The target was a MerR family transcriptional regulator from Actinomycetes.

Target sequence: MTDDLSIGQVARRTGLSVHTLRLYERAGLLAGEVRRDRAGRRVYSAWDVEWLMNCVKFRATGMPLTTISRLAQLVREGSGNEAERLELLRDHRRHVTEQLARLHDCLDLVDTKVASYERHLATGATGDPWQQEPPPAPERPGRQVG

Starting minibinder sequence: GMSLEEEFEEAKGDPEALDKLVDKILEMLGSEEAIKLIEEMEKEGIEDFEAVVAYIVKYLEENQ

Modelled complex:
């Protein structure tokens, strides 16, 4: 009973195509050595699959391939460079945080428009809510009816 | 000698020959070039296996 996986099994588990996996190897995106069986075919471990699944998630959140390659290189070099790995991850966290902030701003706008249309439909109002909505009056902080 | 495009045309229809050609042409790429190729193919939406091989072959011939 071996934990070894073929490139086809890795492709199915990661959602990457076989040719993408070969390019990933050439690009230095793998953090371990690619082993080969007696027939010369690539053999992967469960650890390699977990690494690739992390790369898929990093890529989906916008981490540049050059950053993933650098992380892979640092892991291959062994212990002692954890501070640089942390810096790369902090930089990506900052990027993802900025993306979330932009999405929250967009959601706020959408929520405002949804609320306007829900009121329009619920009251049977006429007119076009998009064109005629006045800006809301600001609420004054610190004064609440209780 | 035979160009990479000629080798590709001879390997079409033979998955084992295509695999060996892919290994050969990927060994000709540096890691930065492979990264740029992955990014370009993602941007262009290139997913078909033969289209991927043709794209890499063209890249290598243009950047010898």
């Amino acid at each position: 009973m071996t934990d070894d996986l073929s490139i086809g099994q890795v492709a199915r588990r990661t959602g990457l195509s076989v040719h993408t996996l070969r390019l990933y190897e050439r690009a230095g995106l793998l953090a371990g050595e690619v082993r080969r069986d007696r027939a010369g075919r690539r053999v992967y471990s469960a650890w390699d699959v977990e690494w690739l699944m992390n790369c898929v998630k990093f890529r989906a959140t916008g981490m540049p391939l050059t950053t993933i390659s650098r992380l892979a290189q640092l892991v291959r070099e062994g212990s002692g460079n954890e501070a640089e790995r942390l810096e790369l991850l902090r930089d990506h966290r900052r990027h993802v945080t900025e993306q979330l902030a932009r999405l929250h701003d967009c959601l706020d706008l959408v929520d405002t428009k949804v609320a306007s249309y829900e009121r329009h439909l619920a009251t049977g109002a006429t007119g076009d809510p998009w064109q005629q909505e006045p800006p809301p009056a600001p609420e004054r902080p610190g004064r609440q009816v209780g | 000698g035979m160009s990479l495009e000629e080798e590709f045309e001879e390997a079409k229809g033979d998955p084992e020959a295509l695999d060996k050609l892919v290994d050969k042409i990927l060994e000709m790429l540096g890691s930065e070039e492979a990264i740029k190729l992955i990014e370009e193919m993602e941007k262009e939406g290139i997913e078909d296996f033969e289209a991927v091989v043709a794209y890499i072959v063209k890249y290598l011939e243009e950047n010898q």

All structures and binding outcomes described here are computational predictions, and none was measured in an experiment.

## Step 1: S31->F + I38->V

Both swaps were in the binder's third helix, where S31 rested against target A27 and I38 nestled among target L23, Y24 and L65. The pair was predicted to weaken binding, so the starting design remained the parent sequence.

The binder adopted a different pose, with F31 on target R26 and A27, and V38 on target H19 and L23. The shorter valine may have filled the hydrophobic patch less well, but either swap could have caused the shift.

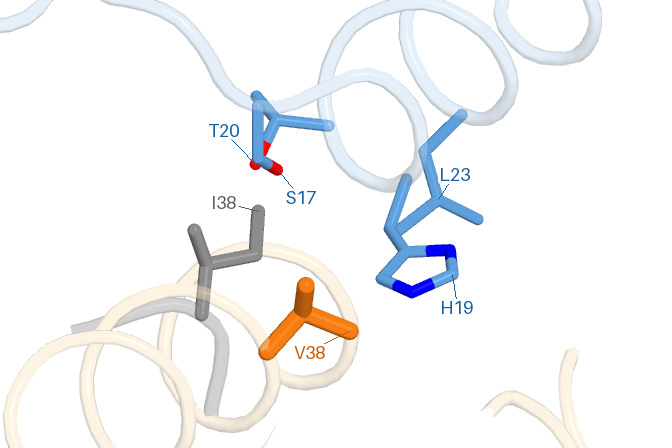
I38->V near target S17, H19, T20 and L23, with the old binder laid onto the new pose, the old side chain gray, the new one orange and target residues blue. Throughout, dashed lines are the polar contacts of just the one model drawn; the text counts only contacts that most of the models share.

## Step 2: L26->V

In the binder's second helix, L26 lay against target R22 and L23 and made a backbone hydrogen bond to target R26. Valine left predicted binding about the same and was not kept.

V26 preserved those contacts and also leaned on target R26, while binder I56 reached target L23. A smaller hydrophobic side chain apparently sufficed here.

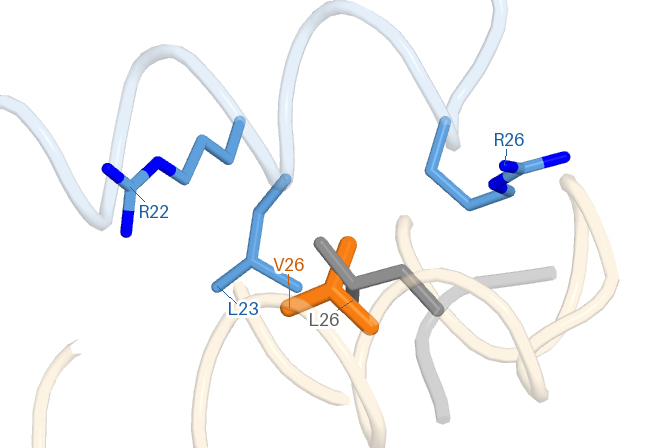
L26->V beside target R22, L23 and R26.

## Step 3: I38->D + V52->K

Charged residues replaced binder I38, which touched target L23, Y24 and L65, and binder V52, which met target H19 from the fourth helix. Predicted binding weakened sharply, and the parent sequence stayed.

No reliable pose emerged. Burying a charge costs it favorable interactions with water, a penalty that could have applied at either position.

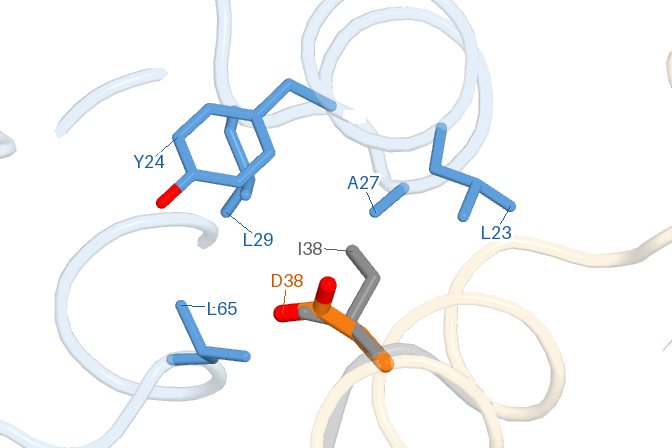
I38->D laid onto the earlier design's pose, near target L23, Y24, A27, L29 and L65.

## Step 4: S31->L

Leucine took the place of binder S31, which touched target A27 from the start of the third helix. This swap was predicted to weaken binding greatly and was dropped.

The variant could not be placed with confidence, leaving no contacts to explain the loss. Serine often suits the first turn of a helix, and a bulky leucine may have fitted that corner poorly.

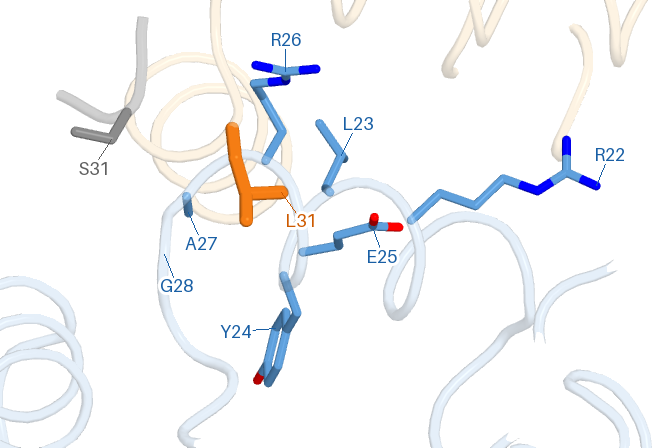
S31->L laid onto the earlier design's pose, alongside target residues R22 through G28.

## Step 5: A34->L + I35->K

These neighbors sat in the binder's third helix, A34 against target R26 and A27, and I35 against target A27, L65 and T66. Together the swaps weakened predicted binding, and neither was carried forward.

The resulting pose was uncertain. Leucine might have crowded a space suited to alanine, or lysine might have brought charge onto a largely nonpolar surface.

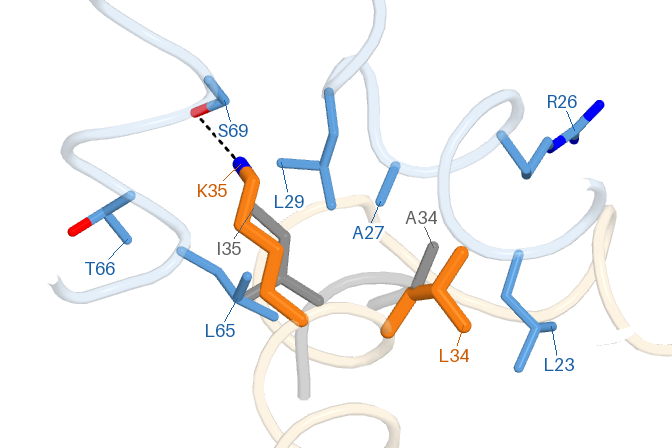
A34->L + I35->K with target residues including R26, A27, L65 and T66.

## Step 6: E47->Q

Binder E47, in a loop, formed a backbone hydrogen bond with target H19. With neutral glutamine there, predicted binding was essentially unchanged, and the parent sequence stood.

Q47 had no lasting contact with the target, suggesting that neither the charge nor that hydrogen bond contributed much.

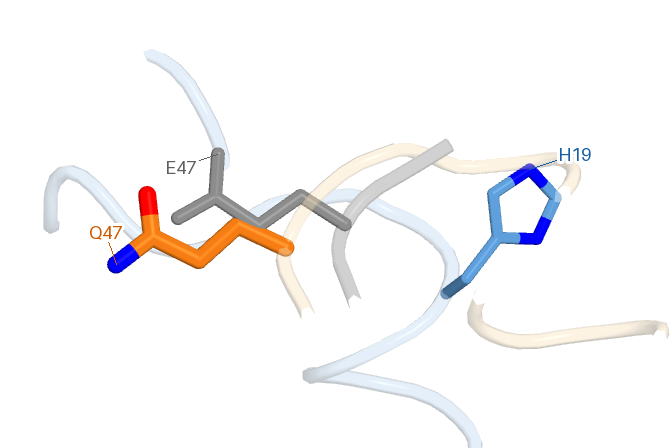
E47->Q near target H19.

## Step 7: E39->M

From the binder's third helix, E39 leaned on target L65. Methionine made no appreciable difference to predicted binding and was not adopted.

M39 touched the same leucine. The contact probably needed only a stretch of nonpolar side chain, which glutamate's stem already supplied.

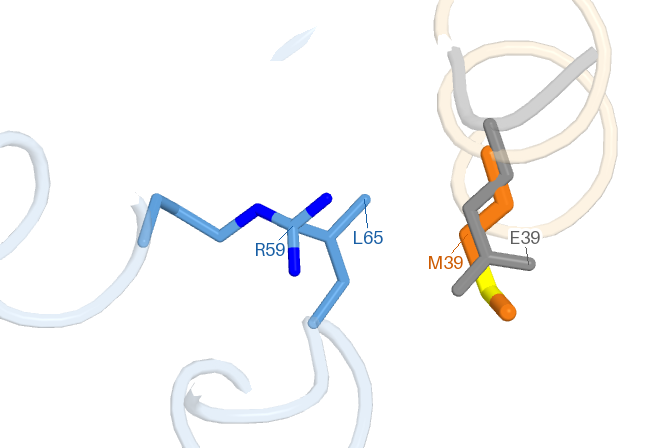
E39->M beside target R59 and L65.

## Step 8: I35->E

Glutamate replaced binder I35, which sat against target A27, L65 and T66. The prediction was for much weaker binding, so isoleucine stayed.

The binder no longer had a well-defined placement. A likely reason was the cost of pressing a carboxylate against a mostly hydrophobic patch.

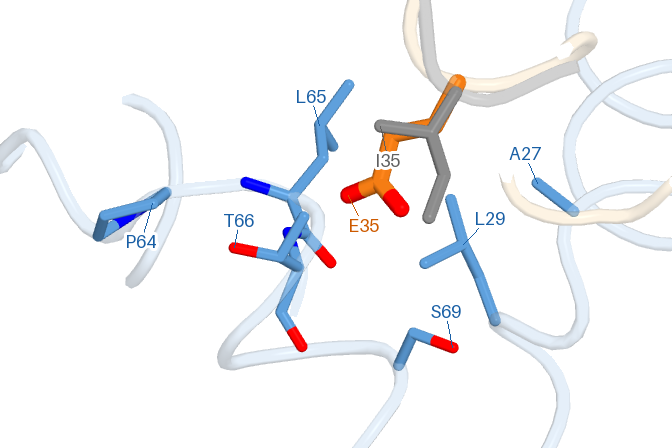
I35->E laid onto the earlier design's pose, with target residues including A27, L65, T66 and S69.

## Step 9: I35->A

The same binder isoleucine, spanning target A27, L65 and T66, was trimmed to alanine. This was predicted to weaken binding and was set aside.

A35 reached only target L65. Its methyl group seemed chemically compatible with the patch but too short to cover it.

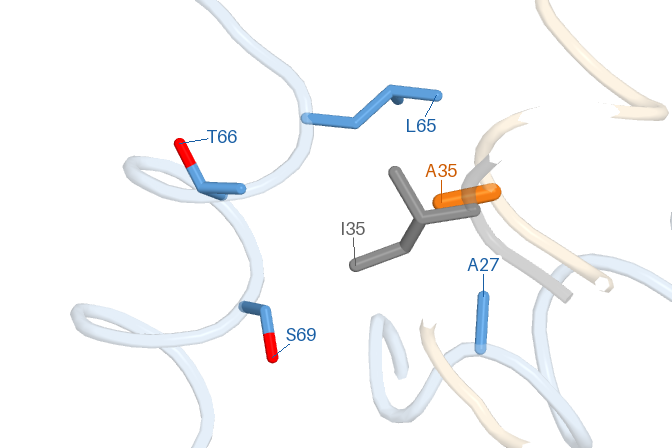
I35->A near target A27, L65, T66 and S69.

## Step 10: L29->I + S31->P

Binder L29, in the loop before the third helix, only grazed target L23 and R26, while binder S31 touched target A27. The combination was predicted to strengthen binding and became the parent sequence.

I29 settled against target R26 and made a backbone hydrogen bond to it, and P31 kept the contact with target A27. Elsewhere, binder D19 gained a backbone hydrogen bond to target R22, and binder L37 met target L23. Proline restricts the backbone and often suits the start of a helix, so it may have steadied this corner, though the two swaps' effects could not be separated.

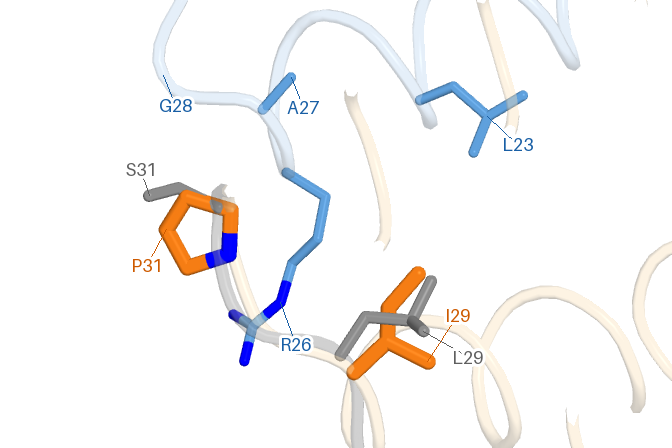
L29->I + S31->P beside target L23, R26, A27 and G28.

## Step 11: I38->P

Proline replaced binder I38, the mid-helix contact for target L23, Y24 and L65. Binding was predicted to weaken severely, and the swap was discarded.

There was no trustworthy pose. Proline lacks the backbone NH needed for hydrogen bonding within a helix, so it probably distorted the helix as well as removing isoleucine's packing.

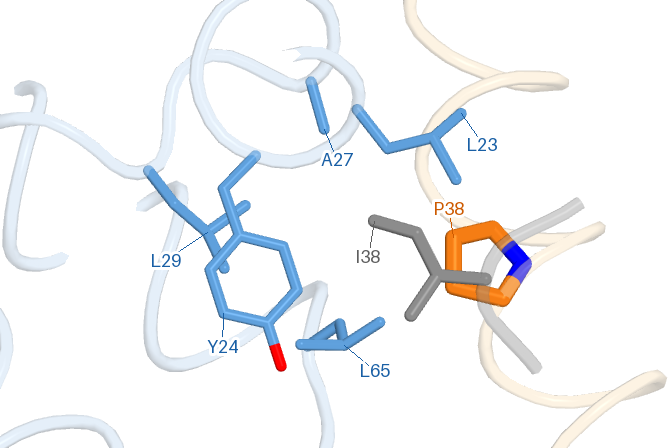
I38->P with target L23, Y24, A27, L29 and L65.

## Step 12: E27->K + V52->S

Binder E27, in the second helix, brushed target R26, and binder V52 rested on target H19. These swaps greatly weakened predicted binding and were not kept.

K27 still only skimmed target R26, while S52 hydrogen-bonded to target H19. Binder D23 lost its salt bridge to target R42, and binder I35 and L37 lost touch with target A27 and L23, respectively. Repulsion between lysine and arginine, the loss of valine's packing, or both may have loosened the interface.

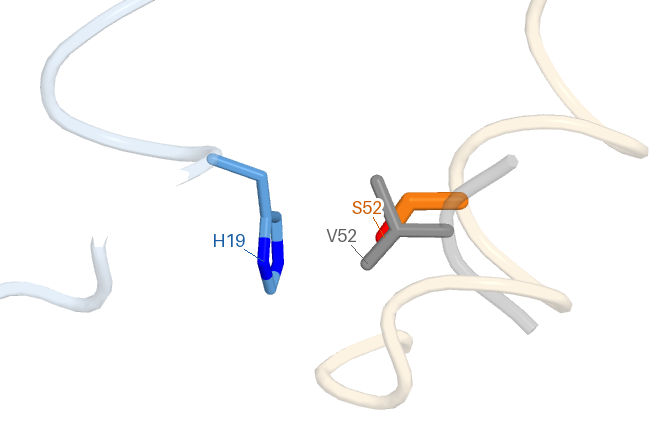
V52->S beside target H19.

## Step 13: I35->Y

Tyrosine went in at binder I35, which contacted target A27, L65 and T66. Weaker binding was predicted, leaving the parent sequence as it was.

Y35 retained those partners and added packing and a hydrogen bond with target S69. However, binder D19 lost its backbone hydrogen bond to target R22, and binder D23 its salt bridge to target R42. The larger ring may have nudged the binder, gaining local contacts at the expense of distant ones.

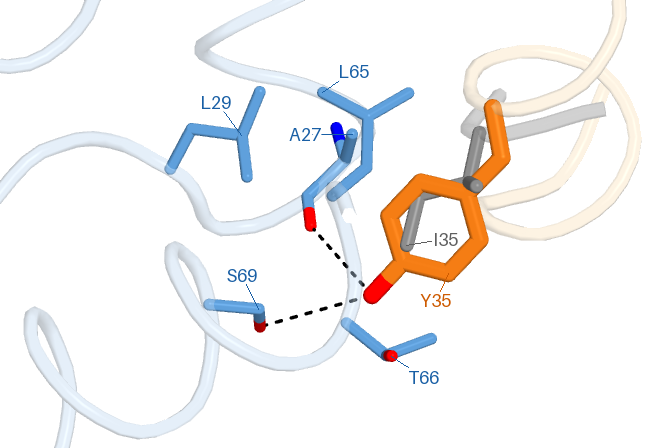
I35->Y among target A27, L29, L65, T66 and S69.

## Step 14: G30->S

Binder G30, in the loop between the second and third helices, made only glancing contact with target R26. Serine was predicted to strengthen binding and joined the parent sequence.

The contacts did not explain this: S30 remained marginal to target R26, and binder L37 and M41 both lost contact with target L23. Replacing flexible glycine may have helped the loop hold its shape.

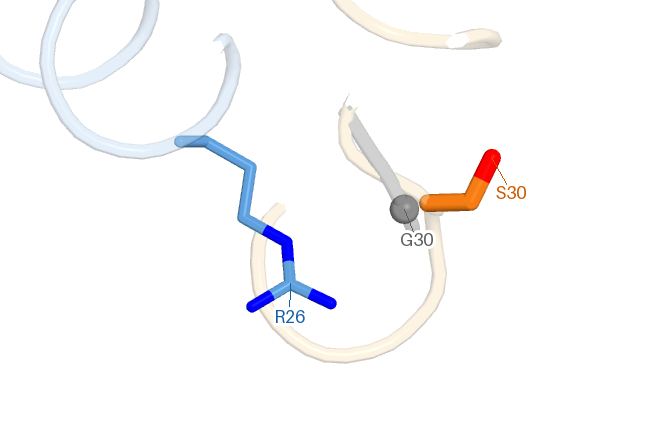
G30->S near target R26.

## Step 15: V22->E

In the binder's second helix, V22 scarcely reached target R22. Predicted binding held roughly steady with glutamate, so valine remained.

E22 formed a salt bridge with target R22 and both touched and hydrogen-bonded to target H19. Binder E27 also gained a salt bridge to target R26. These polar contacts may have only repaid the cost of pulling charged groups away from water.

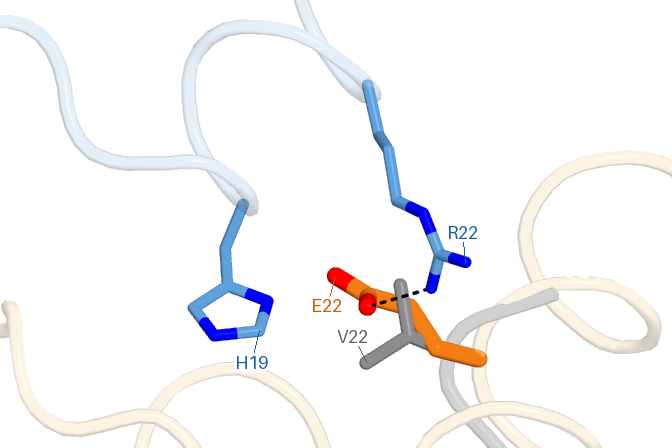
V22->E beside target H19 and R22.

## Step 16: P31->E

Glutamate replaced binder P31, which lay against target A27. The swap weakened predicted binding, and proline was retained.

E31 still touched target A27, so the contacts offered no explanation. The result fitted the idea that proline's compact shape and constrained backbone suited this corner.

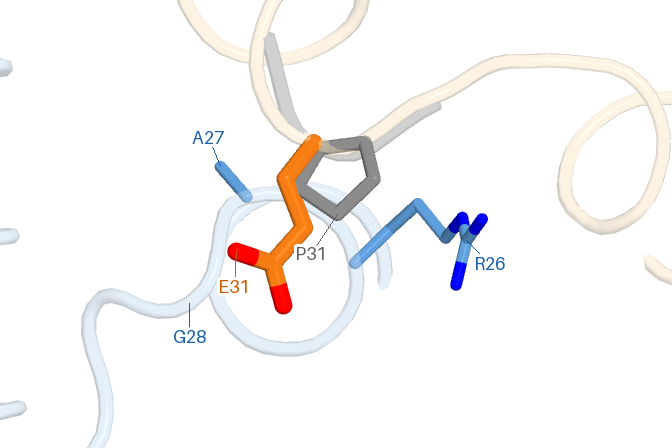
P31->E near target R26, A27 and G28.

## Step 17: I29->H + I35->W

Binder I29 held target R26 through packing and a backbone hydrogen bond, while binder I35 covered target A27, L65 and T66. Aromatic rings at both sites were predicted to weaken binding drastically, and the parent sequence was kept.

No dependable pose was found. Tryptophan may have been too bulky, in line with the tyrosine result, although histidine could also have disturbed the loop.

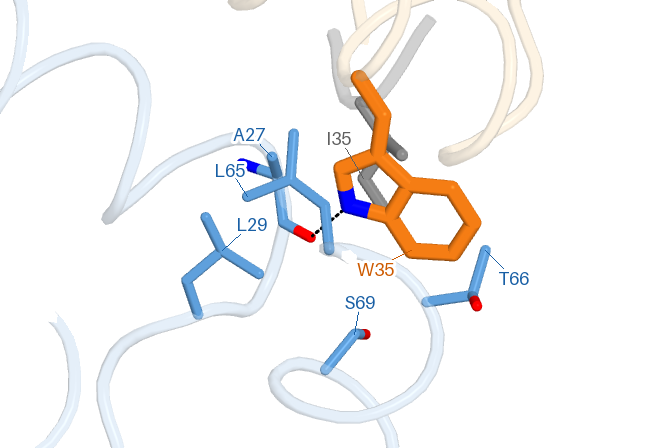
I35->W with target A27, L29, L65, T66 and S69.

## Step 18: V22->Y

Binder V22, only just in contact with target R22, was changed to tyrosine. Predicted binding strengthened, and this variant became the parent sequence.

Y22 lay against target H19 and R22 and hydrogen-bonded to the backbone of that histidine. Binder E27 gained a salt bridge to target R26, but the same bridge had appeared with V22->E without a net benefit. The ring's broad surface and the backbone hydrogen bond were therefore the likelier reasons.

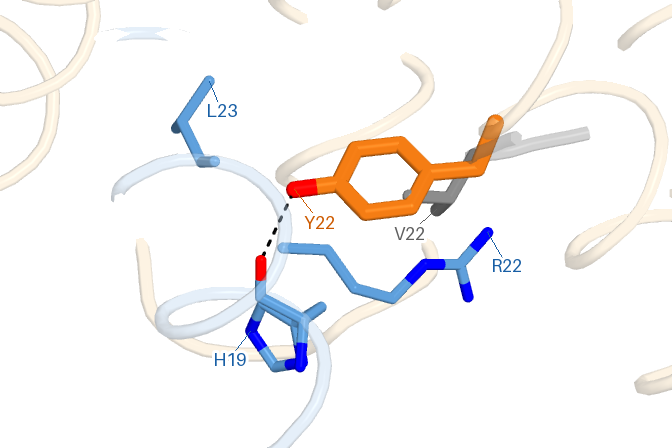
V22->Y beside target H19, R22 and L23.

## Step 19: E50->V

E50, in the binder's fourth helix, had no persistent contact with the target. Valine was predicted to leave binding much as it was and was not carried forward.

V50 did not engage the target either, which probably explained why such different side chains behaved alike.

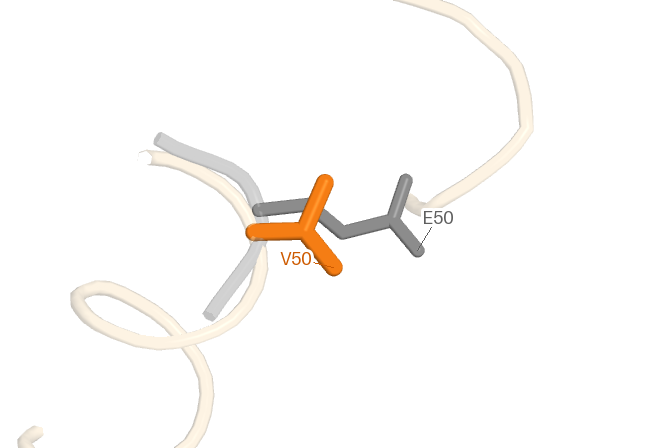
E50->V, with no target residue close enough to be drawn.

## The final design

The highest-ranked variant came from step 18 and carried V22->Y + L29->I + G30->S + S31->P. It was predicted to bind far more strongly than the starting design, and its interface was modelled with confidence.

Final sequence: GMSLEEEFEEAKGDPEALDKLYDKILEMISPEEAIKLIEEMEKEGIEDFEAVVAYIVKYLEENQ

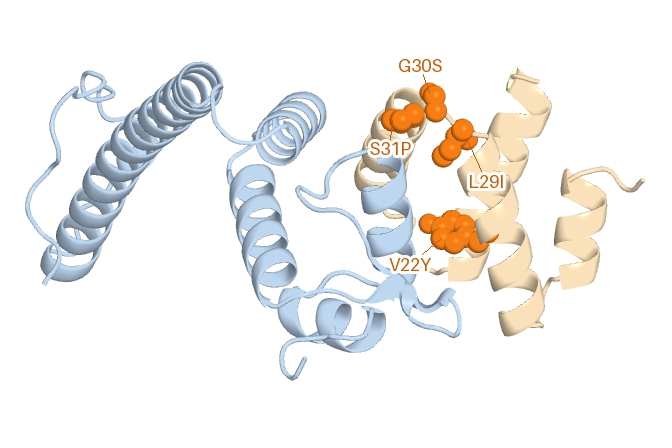
The whole final complex, with the target pale blue, the binder pale orange and the side chains that differ from the start as orange spheres.

## What this target wants from a binder

The predictions favored medium-sized hydrophobic side chains on the binder's third helix, with I35 on target L65 and T66, and I38 on target L23, Y24 and L65. At binder position 35, isoleucine outranked smaller, charged and aromatic replacements. Every variant that altered I38 also fell behind, though only proline was tried alone.

Around target R26 and A27, they favored the binder's I29, S30 and P31, plausibly as a firmer turn, with little A34 close by. Target H19 was covered by the binder's Y22, F49 and V52, and tyrosine at position 22 outranked both valine and glutamate. Acidic binder residues met the target's arginines in the final model: D19 and D23 with R22, E27 with R26, and E42 with R59. None of those acidic residues was swapped on its own. Binder positions 26, 39, 47 and 50 each tolerated the one replacement tried.

The predictions argued against putting charge on the hydrophobic patch, proline in the middle of the third helix, or leucine or glutamate at binder position 31. They also gave no reason to pursue extra hydrogen bonds at the expense of the overall fit.